The target was an ImmA/IrrE family metallo-endopeptidase from Corynebacterium sp. 13CS0277, possibly a single domain of the full protein. The binding site was a mostly helical surface with acidic, basic and nonpolar side chains.

Target sequence: MGVRVAYNPQLPYKGLWVAERSMIVLRPHLHPVVERCTLAHELGHAACGHVSTPPAWLHARQEREADQYAARLLIPPDAYAAAEFDHGPHPGGIAKELGVTTHLVEVWRTLNRKDHP

The binder was an antibody Fv, starting from this design: VH: DVQLQESGPSLVKPSQTLSLTCSVTGDSISYGNWSWIRKFPGNRLEYMGFVKSEGNVYYNPSLKSRISITRDTSKNQYYLDLNSVTTEDTATYYCANGSLEYWGQGTLVTVSA VL: DIVLTQSPATLSVTPGNSVSLSCRASQSVKSLLHWYQQKSHESPRLLIKYASTLESGIPSRFSGSGSGTDFTLSINSVETEDFGMYFCQQKSSIFRTFGGGTKLEIK

Backbone model:
Amino acid sequence: MGVRVAYNPQLPYKGLWVAERSMIVLRPHLHPVVERCTLAHELGHAACGHVSTPPAWLHARQEREADQYAARLLIPPDAYAAAEFDHGPHPGGIAKELGVTTHLVEVWRTLNRKDHP
Amino acid sequence: DVQLQESGPSLVKPSQTLSLTCSVTGDSISYGNWSWIRKFPGNRLEYMGFVKSEGNVYYNPSLKSRISITRDTSKNQYYLDLNSVTTEDTATYYCANGSLEYWGQGTLVTVSA
Amino acid sequence: DIVLTQSPATLSVTPGNSVSLSCRASQSVKSLLHWYQQKSHESPRLLIKYASTLESGIPSRFSGSGSGTDFTLSINSVETEDFGMYFCQQKSSIFRTFGGGTKLEIK
Repeated sequence: MGVRVAYNPQLPYKGLWVAERSMIVLRPHLHPVVERCTLAHELGHAACGHVSTPPAWLHARQEREADQYAARLLIPPDAYAAAEFDHGPHPGGIAKELGVTTHLVEVWRTLNRKDHP
Repeated sequence: DVQLQESGPSLVKPSQTLSLTCSVTGDSISYGNWSWIRKFPGNRLEYMGFVKSEGNVYYNPSLKSRISITRDTSKNQYYLDLNSVTTEDTATYYCANGSLEYWGQGTLVTVSA
Repeated sequence: DIVLTQSPATLSVTPGNSVSLSCRASQSVKSLLHWYQQKSHESPRLLIKYASTLESGIPSRFSGSGSGTDFTLSINSVETEDFGMYFCQQKSSIFRTFGGGTKLEIK
């Protein structure tokens, strides 16, 4: 993909997509699950061609698209079904098994709600 | 910090019932699935069955007529009963959670006259 | 009734060398395959979940690959603590099954 990853301890966010430099910046020392999900989210910005400083009306759409990308990347439908079978409908247990945040489980559910009555 | 601990007899006579208890700490057995697995002397692992959060049980078809898994949610324990044992049931028995991420230490049960 | 066939049954390796262990399923399990390590007198330890996701706390020298019916566990630069049994396990059906295991031993 040609995307570089750098770490900055002064970053006020967990991650940042810098479109002008094709670079993802992460805060160091994140919990491994949080880092994995943050990286996938920033890759979503890269894959969707998002701008670094969007106007407010575009920001929410870009964040939602990046979250959707991360959820699709990290949560295969068959893995979700297997985890849900073991843990029931509780997003915490499913998230732990899948190695993702509960936020991404919830994003995944919203994307797939017609497949989960 | 989910911890599982098997307990029960280490020796059972043929034709008797093998009965084991799994005591769980760090999680409630009212949520998720809870499993029994055994390992034979030749290192073959067999998934025996599990109990679901709502109390339904699922058994390996090879054991269906002999196996029973029950639970007591007030004690946070679940149980294995294996009827009519033979020497071929000699194995190390493990309890584990549904995702098989947390396992007990295992208990060797020998079936011998 | 999903059969998992592991090969080789025994693999002898000198520490520092790399190895690959194979698991083949009798029908597609998609990516719903886990890898476990079991050392003597210990309980199985989850290494890899969903074919390629490294479990927390597992050294990065372990990796997994494959989907469908063919899966590989790789260990780069084997260390002495890595010797023991390795099992694959499928989660595609509610009746989980395990492979017959590969014994990794010192050459």

All complexes were modeled and all outcomes predicted from those models, with nothing measured. Numbering runs sequentially along each chain and follows no antibody scheme. Binder residues are marked heavy or light, and unmarked residues belong to the target. In each round, a script made one or more substitutions in the current lead, which was initially the starting design.

## Round 1

With light Y50W + light S92K, computed binding went up. In CDR-L2, light Y50 had rested against A79, E97 and L98 and hydrogen-bonded to E97. Tryptophan kept those neighbors, reached A82 as well, and formed a hydrogen bond with the E97 backbone. Light position 92, in CDR-L3, had no lasting contact as either serine or lysine. Elsewhere, heavy S99 met E97, while heavy Y102 lost its hydrogen bond to K96 and light K91 lost contact with A82.

The larger ring plausibly covered the nonpolar patch better, although the substitutions were not tested separately. Both were carried forward in the current lead.

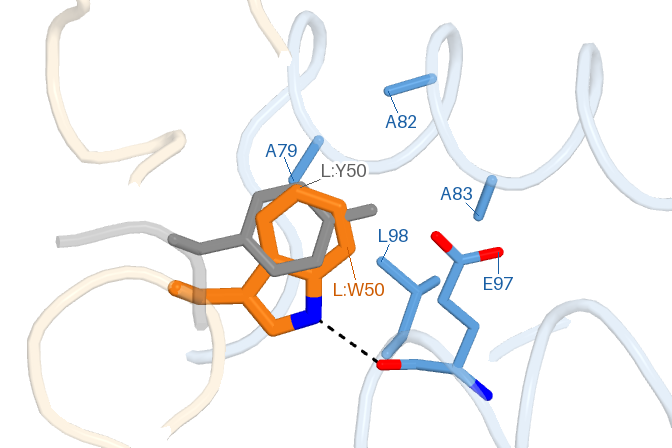
Light Y50W is shown with target A79, A82, A83, E97 and L98, with the old side chain in gray, the new one in orange and target residues in blue. These views use one predicted model apiece and draw its polar contacts as dashes; the description keeps to bonds found in a majority of the models.

## Round 2

Light W50N sent computed binding sharply down. Asparagine only grazed A79, E97 and L98, giving up the tryptophan's contact with A82 and its bond to the E97 backbone. Light L32 and light K91 picked up contact with A82 and heavy Y102 regained its bond to K96, though heavy S99 left E97. A short polar side chain appeared unable to replace a broad ring on this patch, and the current lead kept tryptophan.

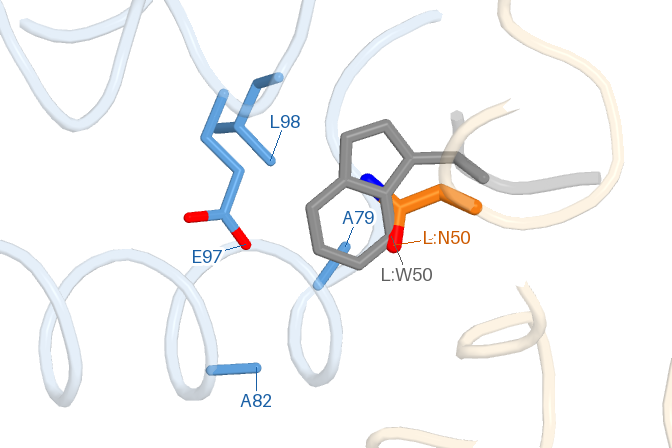
Light W50N is shown with target A79, A82, E97 and L98.

## Round 3

After heavy G32W + light S56G + light K91A, computed binding went down steeply, and the complex could not be modeled reliably. Heavy G32 in CDR-H1 had only brushed D86 and H87, as had light S56 in CDR-L2 with H31 and V33. Light K91 had formed salt bridges with D86 and E97, which alanine cannot make. Losing that charge was a plausible cause, as was crowding by the new tryptophan, but the two could not be distinguished. The current lead was unchanged.

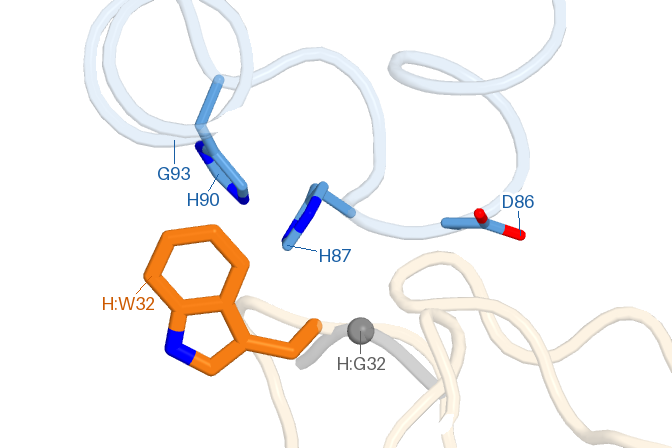
Heavy G32W is shown with target D86, H87, H90 and G93.

## Round 4

The single substitution heavy N33Y brought computed binding down. In CDR-H1, the asparagine had hydrogen-bonded to the F85 backbone and lain against D86, with which it also shared a main-chain hydrogen bond. Tyrosine retained only packing against F85. This suggested that the exposed target backbone was better served by a hydrogen-bonding amide than by a bulky ring. The substitution was dropped.

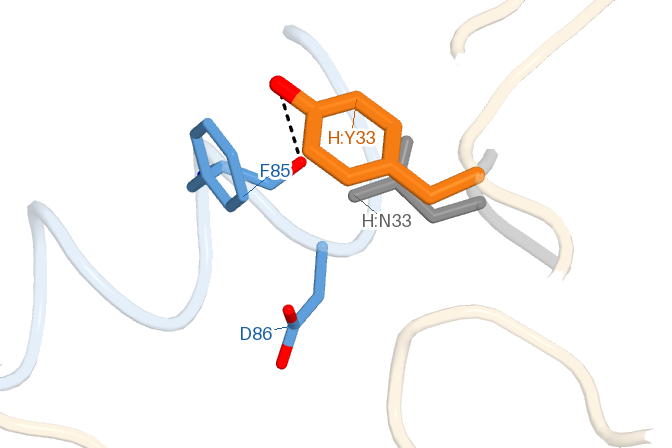
Heavy N33Y is shown with target F85 and D86.

## Round 5

For heavy S99L + light K49R, computed binding went far down, with no dependable placement of the binder. Heavy S99 in CDR-H3 had touched E97. Light K49, a framework residue, had lain along E97 and hydrogen-bonded to the K96 and E97 backbone. Arginine keeps the charge but has a wider tip, and leucine replaces a small hydroxyl with nonpolar bulk. Either might have fitted poorly beside E97, and neither was kept.

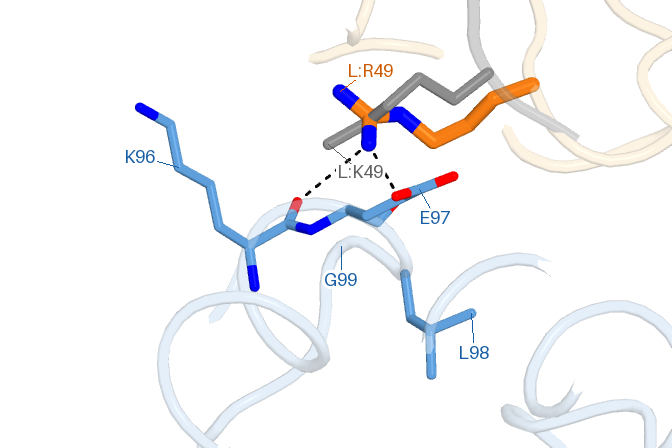
Light K49R is shown with target K96, E97, L98 and G99.

## Round 6

Heavy G32N + light K91R moved computed binding down. Light R91 preserved the lysine's salt bridges with D86 and E97, and heavy N32 remained as marginal to D86 and H87 as glycine had been. Nearby, heavy N33 lost its main-chain bond with D86, while heavy Y102 recovered its bond to K96. A small shift of CDR-H1 may have contributed, but the contacts did not show which substitution was responsible. The current lead stood.

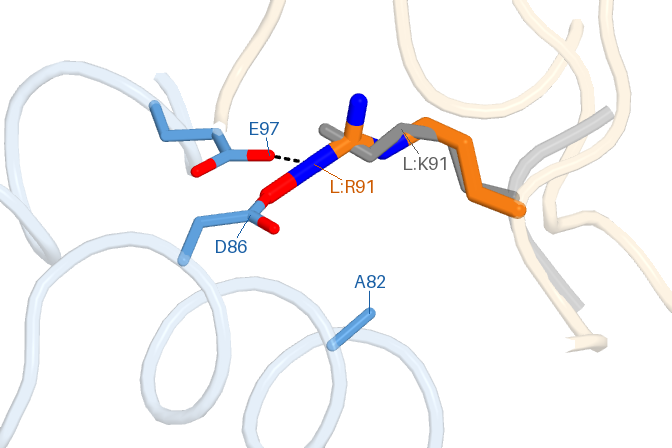
Light K91R is shown with target A82, D86 and E97.

## Round 7

When heavy K52R + light L32F + light R96G was tried, computed binding went down by a wide margin, and the modeled arrangement was unreliable. Previously, heavy K52 in CDR-H2 had contacted F85, light L32 in CDR-L1 had sat against D78 and A79, and light R96 in CDR-L3 had paired with D86. Glycine necessarily removed that salt bridge, and phenylalanine may have been too large for the leucine's place. Their separate effects were unresolved, and the set was discarded.

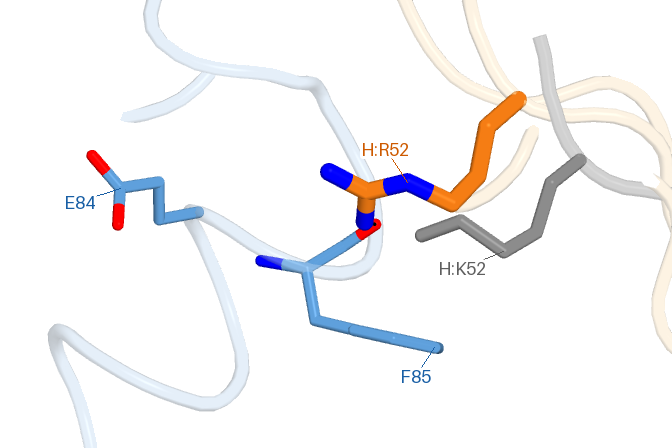
Heavy K52R is shown with target E84 and F85.

## Round 8

On its own, light T53M took computed binding up. The CDR-L2 threonine had scarcely reached R36, whereas methionine settled against R36, L98 and G99. Its longer, flexible, nonpolar side chain probably extended the surface already covered by light W50, which also touched L98. No contacts were lost elsewhere, and this design became the current lead.

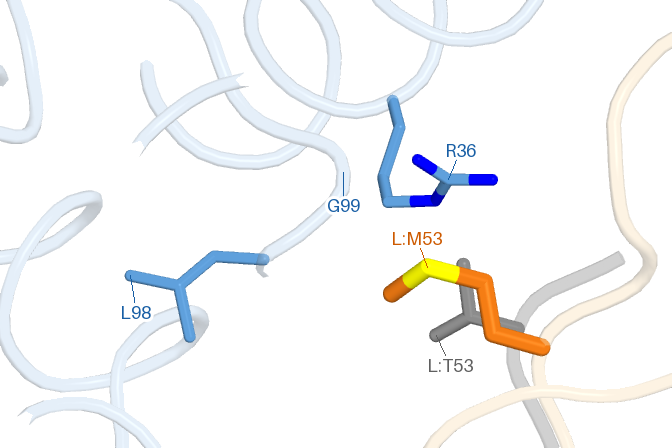
Light T53M is shown with target R36, L98 and G99.

## Round 9

With heavy G32S + light R96E, computed binding went down. The salt bridge from light R96 to D86 gave way to a close approach of two negative charges. Heavy S32, like glycine, only skimmed D86 and H87. Heavy S99 lost contact with D86, and heavy Y102 bonded to K96. Charge repulsion was the likeliest explanation, though it was not isolated from the serine substitution. Neither change was retained.

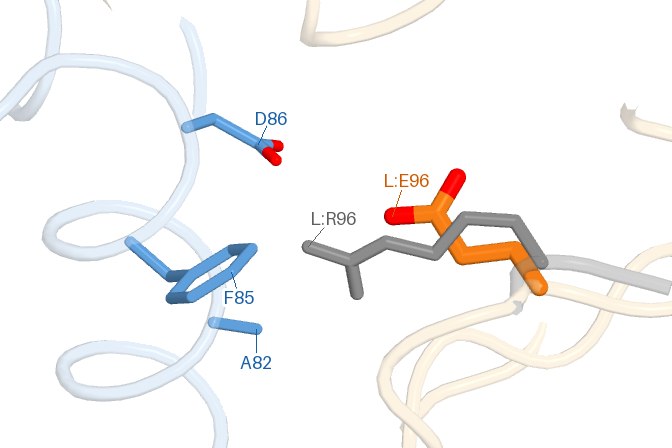
Light R96E is shown with target A82, F85 and D86.

## Round 10

Heavy G32H + heavy N33Q + heavy G98N pushed computed binding up. Heavy Q33 hydrogen-bonded to the backbone of both F85 and D86 and lay against H87, replacing the asparagine's arrangement around F85 and D86. In CDR-H3, heavy N98 pressed against D86, which glycine had hardly reached. Heavy H32 made no persistent contact, where glycine had made only faint ones. Heavy Y58 also met F85, heavy Y102 bonded to K96, and heavy S99 gained H87 while leaving E97.

In contrast to the tyrosine of round 4, glutamine retained an amide and added reach, which may have suited this stretch of backbone. No single substitution could be credited, and all three entered the current lead.

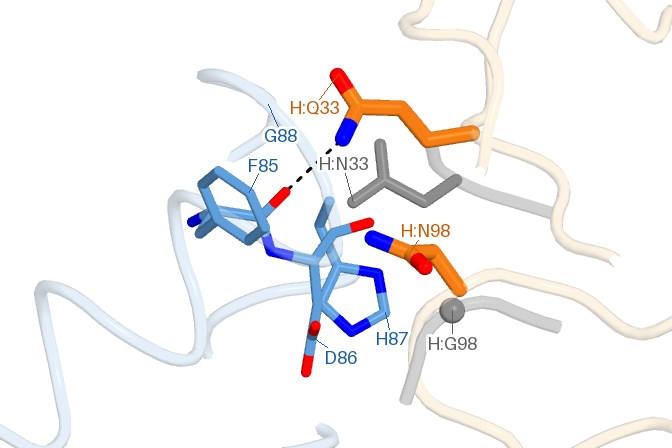
Heavy N33Q and heavy G98N are shown with target F85, D86, H87 and G88.

## Round 11

The pair heavy S99H + heavy E101W drove computed binding far down and left the binder's position uncertain. Heavy S99 had fitted against D86 and H87, and heavy E101 had lain beside K96 in a salt bridge. The substitutions put two rings into CDR-H3 and removed the acidic partner of K96. Crowding, the lost charge or both could have accounted for the result. The current lead was retained.

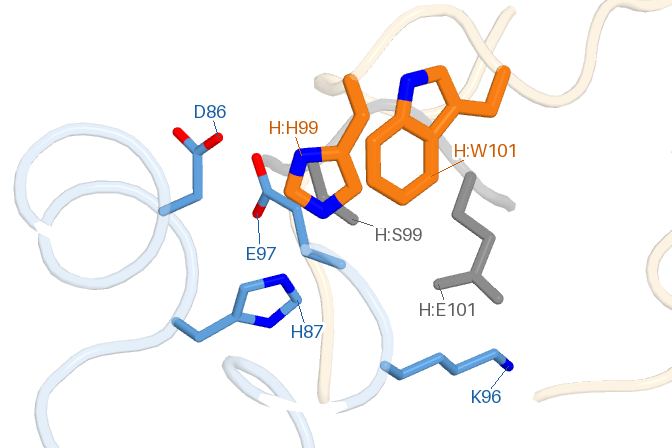
Heavy S99H and heavy E101W are shown with target D86, H87, K96 and E97.

## Round 12

Following heavy N98S + heavy Y102G, computed binding went down heavily. Heavy S98 still contacted D86, but heavy G102 offered nothing in place of the tyrosine's hydrogen bond to K96. The surrounding contacts also shifted: heavy Q33 traded packing with H87 for D86, heavy S99 traded D86 for E97, heavy Y58 left F85, and heavy Y31 reached H90.

The K96 bond had been absent from an earlier lead, so its loss alone seemed an insufficient explanation. Glycine may also have loosened CDR-H3. The pair was not adopted.

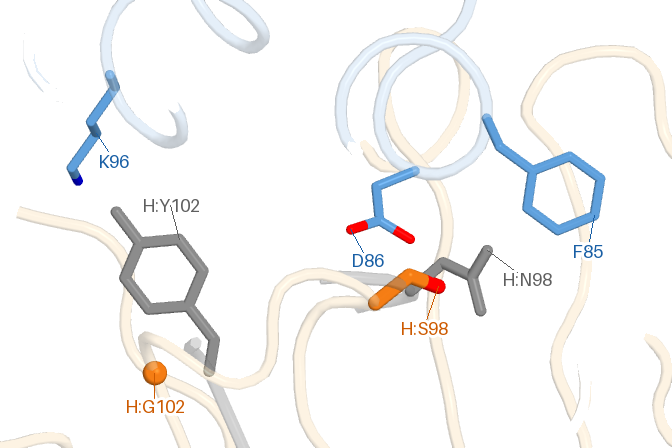
Heavy N98S and heavy Y102G are shown with target F85, D86 and K96.

## Round 13

Light K49G + light K92Y shifted computed binding down. Glycine lost the lysine's contact with E97 and its hydrogen bonds to the K96 and E97 backbone. Light position 92 stayed at the fringe of D78 with either side chain. The contacts therefore pointed to light position 49, where lysine could donate to backbone carbonyls near the end of a helix, although the pair also removed two positive charges facing an acidic surface. Both lysines stayed in the current lead.

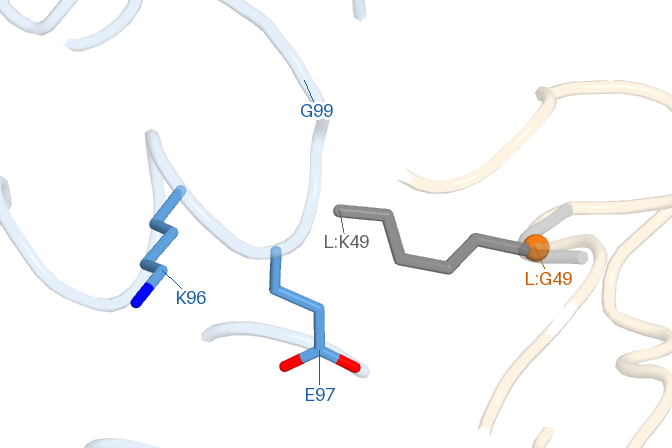
Light K49G is shown with target K96, E97 and G99.

## Round 14

For heavy Y58M + light W50M, computed binding went down. Heavy position 58, in CDR-H2, contacted F85 as either residue. Light M50 kept only L98 from the tryptophan's patch, losing A79, A82 and E97. Light K49 also lost its bond to the E97 backbone, while light K91 came to rest against D86. Nonpolar character alone seemed insufficient at light position 50, though the heavy substitution may have contributed. The current lead did not change.

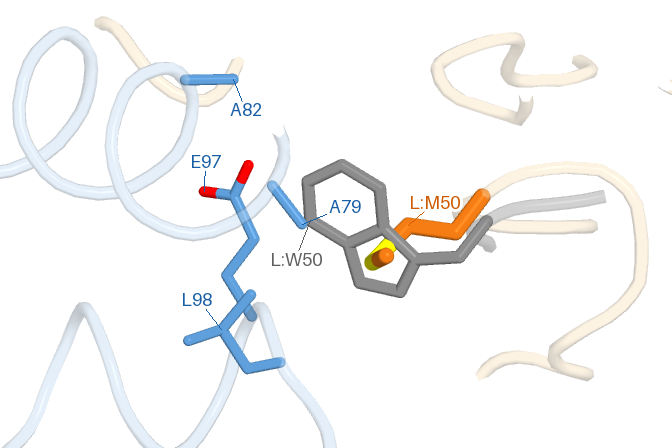
Light W50M is shown with target A79, A82, E97 and L98.

## Round 15

With heavy S99T + light L32F, computed binding went steeply down, and no trustworthy complex emerged. Heavy S99 had been nestled against D86 and H87, and light L32 against D78 and A79. Both replacements added bulk at existing contacts, so a tight fit was a reasonable inference. However, every substitution tried at either position had come with other changes, leaving the cause open. The pair was set aside.

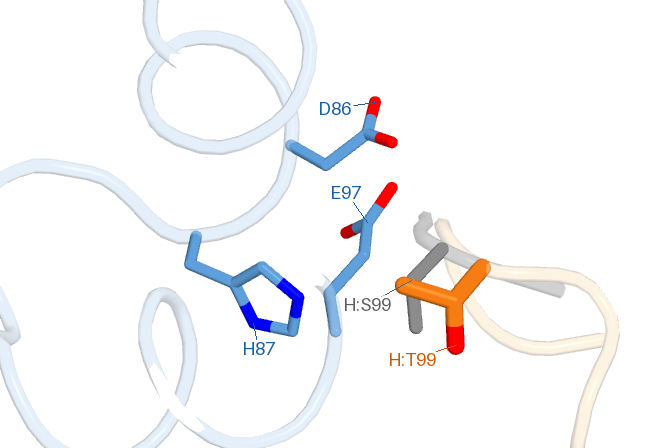
Heavy S99T is shown with target D86, H87 and E97.

## Round 16

Light W50N, now made in the later lead, sent computed binding far down. Asparagine kept only glancing contact with E97 and L98, losing A79, A82 and the backbone hydrogen bond. Light K49 also lost its bond to the E97 backbone, heavy Q33 its contact with H87, and heavy N98 its contact with D86. The tryptophan thus appeared to help seat both chains, and the intervening substitutions had not made it dispensable. The current lead kept it.

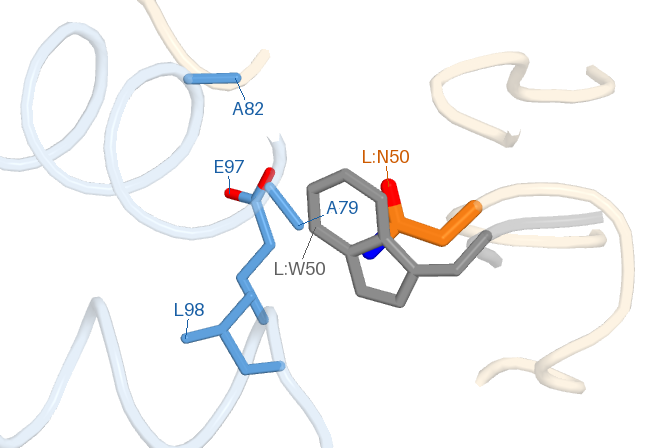
Light W50N is shown with target A79, A82, E97 and L98.

## Final design and target preferences

The best design was the lead from round 10, whose computed binding was far above that of the starting design and whose interface was modeled with confidence. It carried heavy G32H + heavy N33Q + heavy G98N + light Y50W + light T53M + light S92K.

Final sequence: VH: DVQLQESGPSLVKPSQTLSLTCSVTGDSISYHQWSWIRKFPGNRLEYMGFVKSEGNVYYNPSLKSRISITRDTSKNQYYLDLNSVTTEDTATYYCANNSLEYWGQGTLVTVSA VL: DIVLTQSPATLSVTPGNSVSLSCRASQSVKSLLHWYQQKSHESPRLLIKWASMLESGIPSRFSGSGSGTDFTLSINSVETEDFGMYFCQQKKSIFRTFGGGTKLEIK

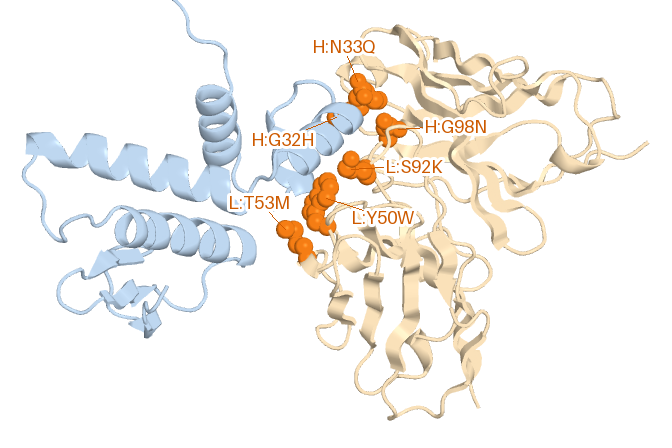
The final complex is shown with the target in pale blue, the binder in pale orange and the side chains that differ from the start as orange spheres.

The predictions favored a large aromatic side chain, tryptophan, at light position 50 over A79, A82, E97 and L98, with a long nonpolar methionine at light position 53 reaching R36, L98 and G99. These preferences, along with the cost of tyrosine at heavy position 33, had the support of single substitutions.

Elsewhere, the evidence came from combined changes or retained contacts. The favored design met the acidic residues with positive charges: light K30 at D78, light K91 at D86 and E97, and light R96 at D86. Light K49 bonded to the K96 and E97 backbone, and heavy E101 and heavy Y102 engaged K96. An amide at heavy position 33 bonded to the F85 and D86 backbone, with the compact polar heavy N98 and heavy S99 alongside. Heavy F50, heavy Y58, light I94 and light R96 covered F85.

The predictions disfavored shrinking light W50 and putting tyrosine at heavy position 33. Less certainly, they argued against removing or reversing the interface charges, replacing heavy Y102 with glycine, and adding bulk at heavy S99 or light L32.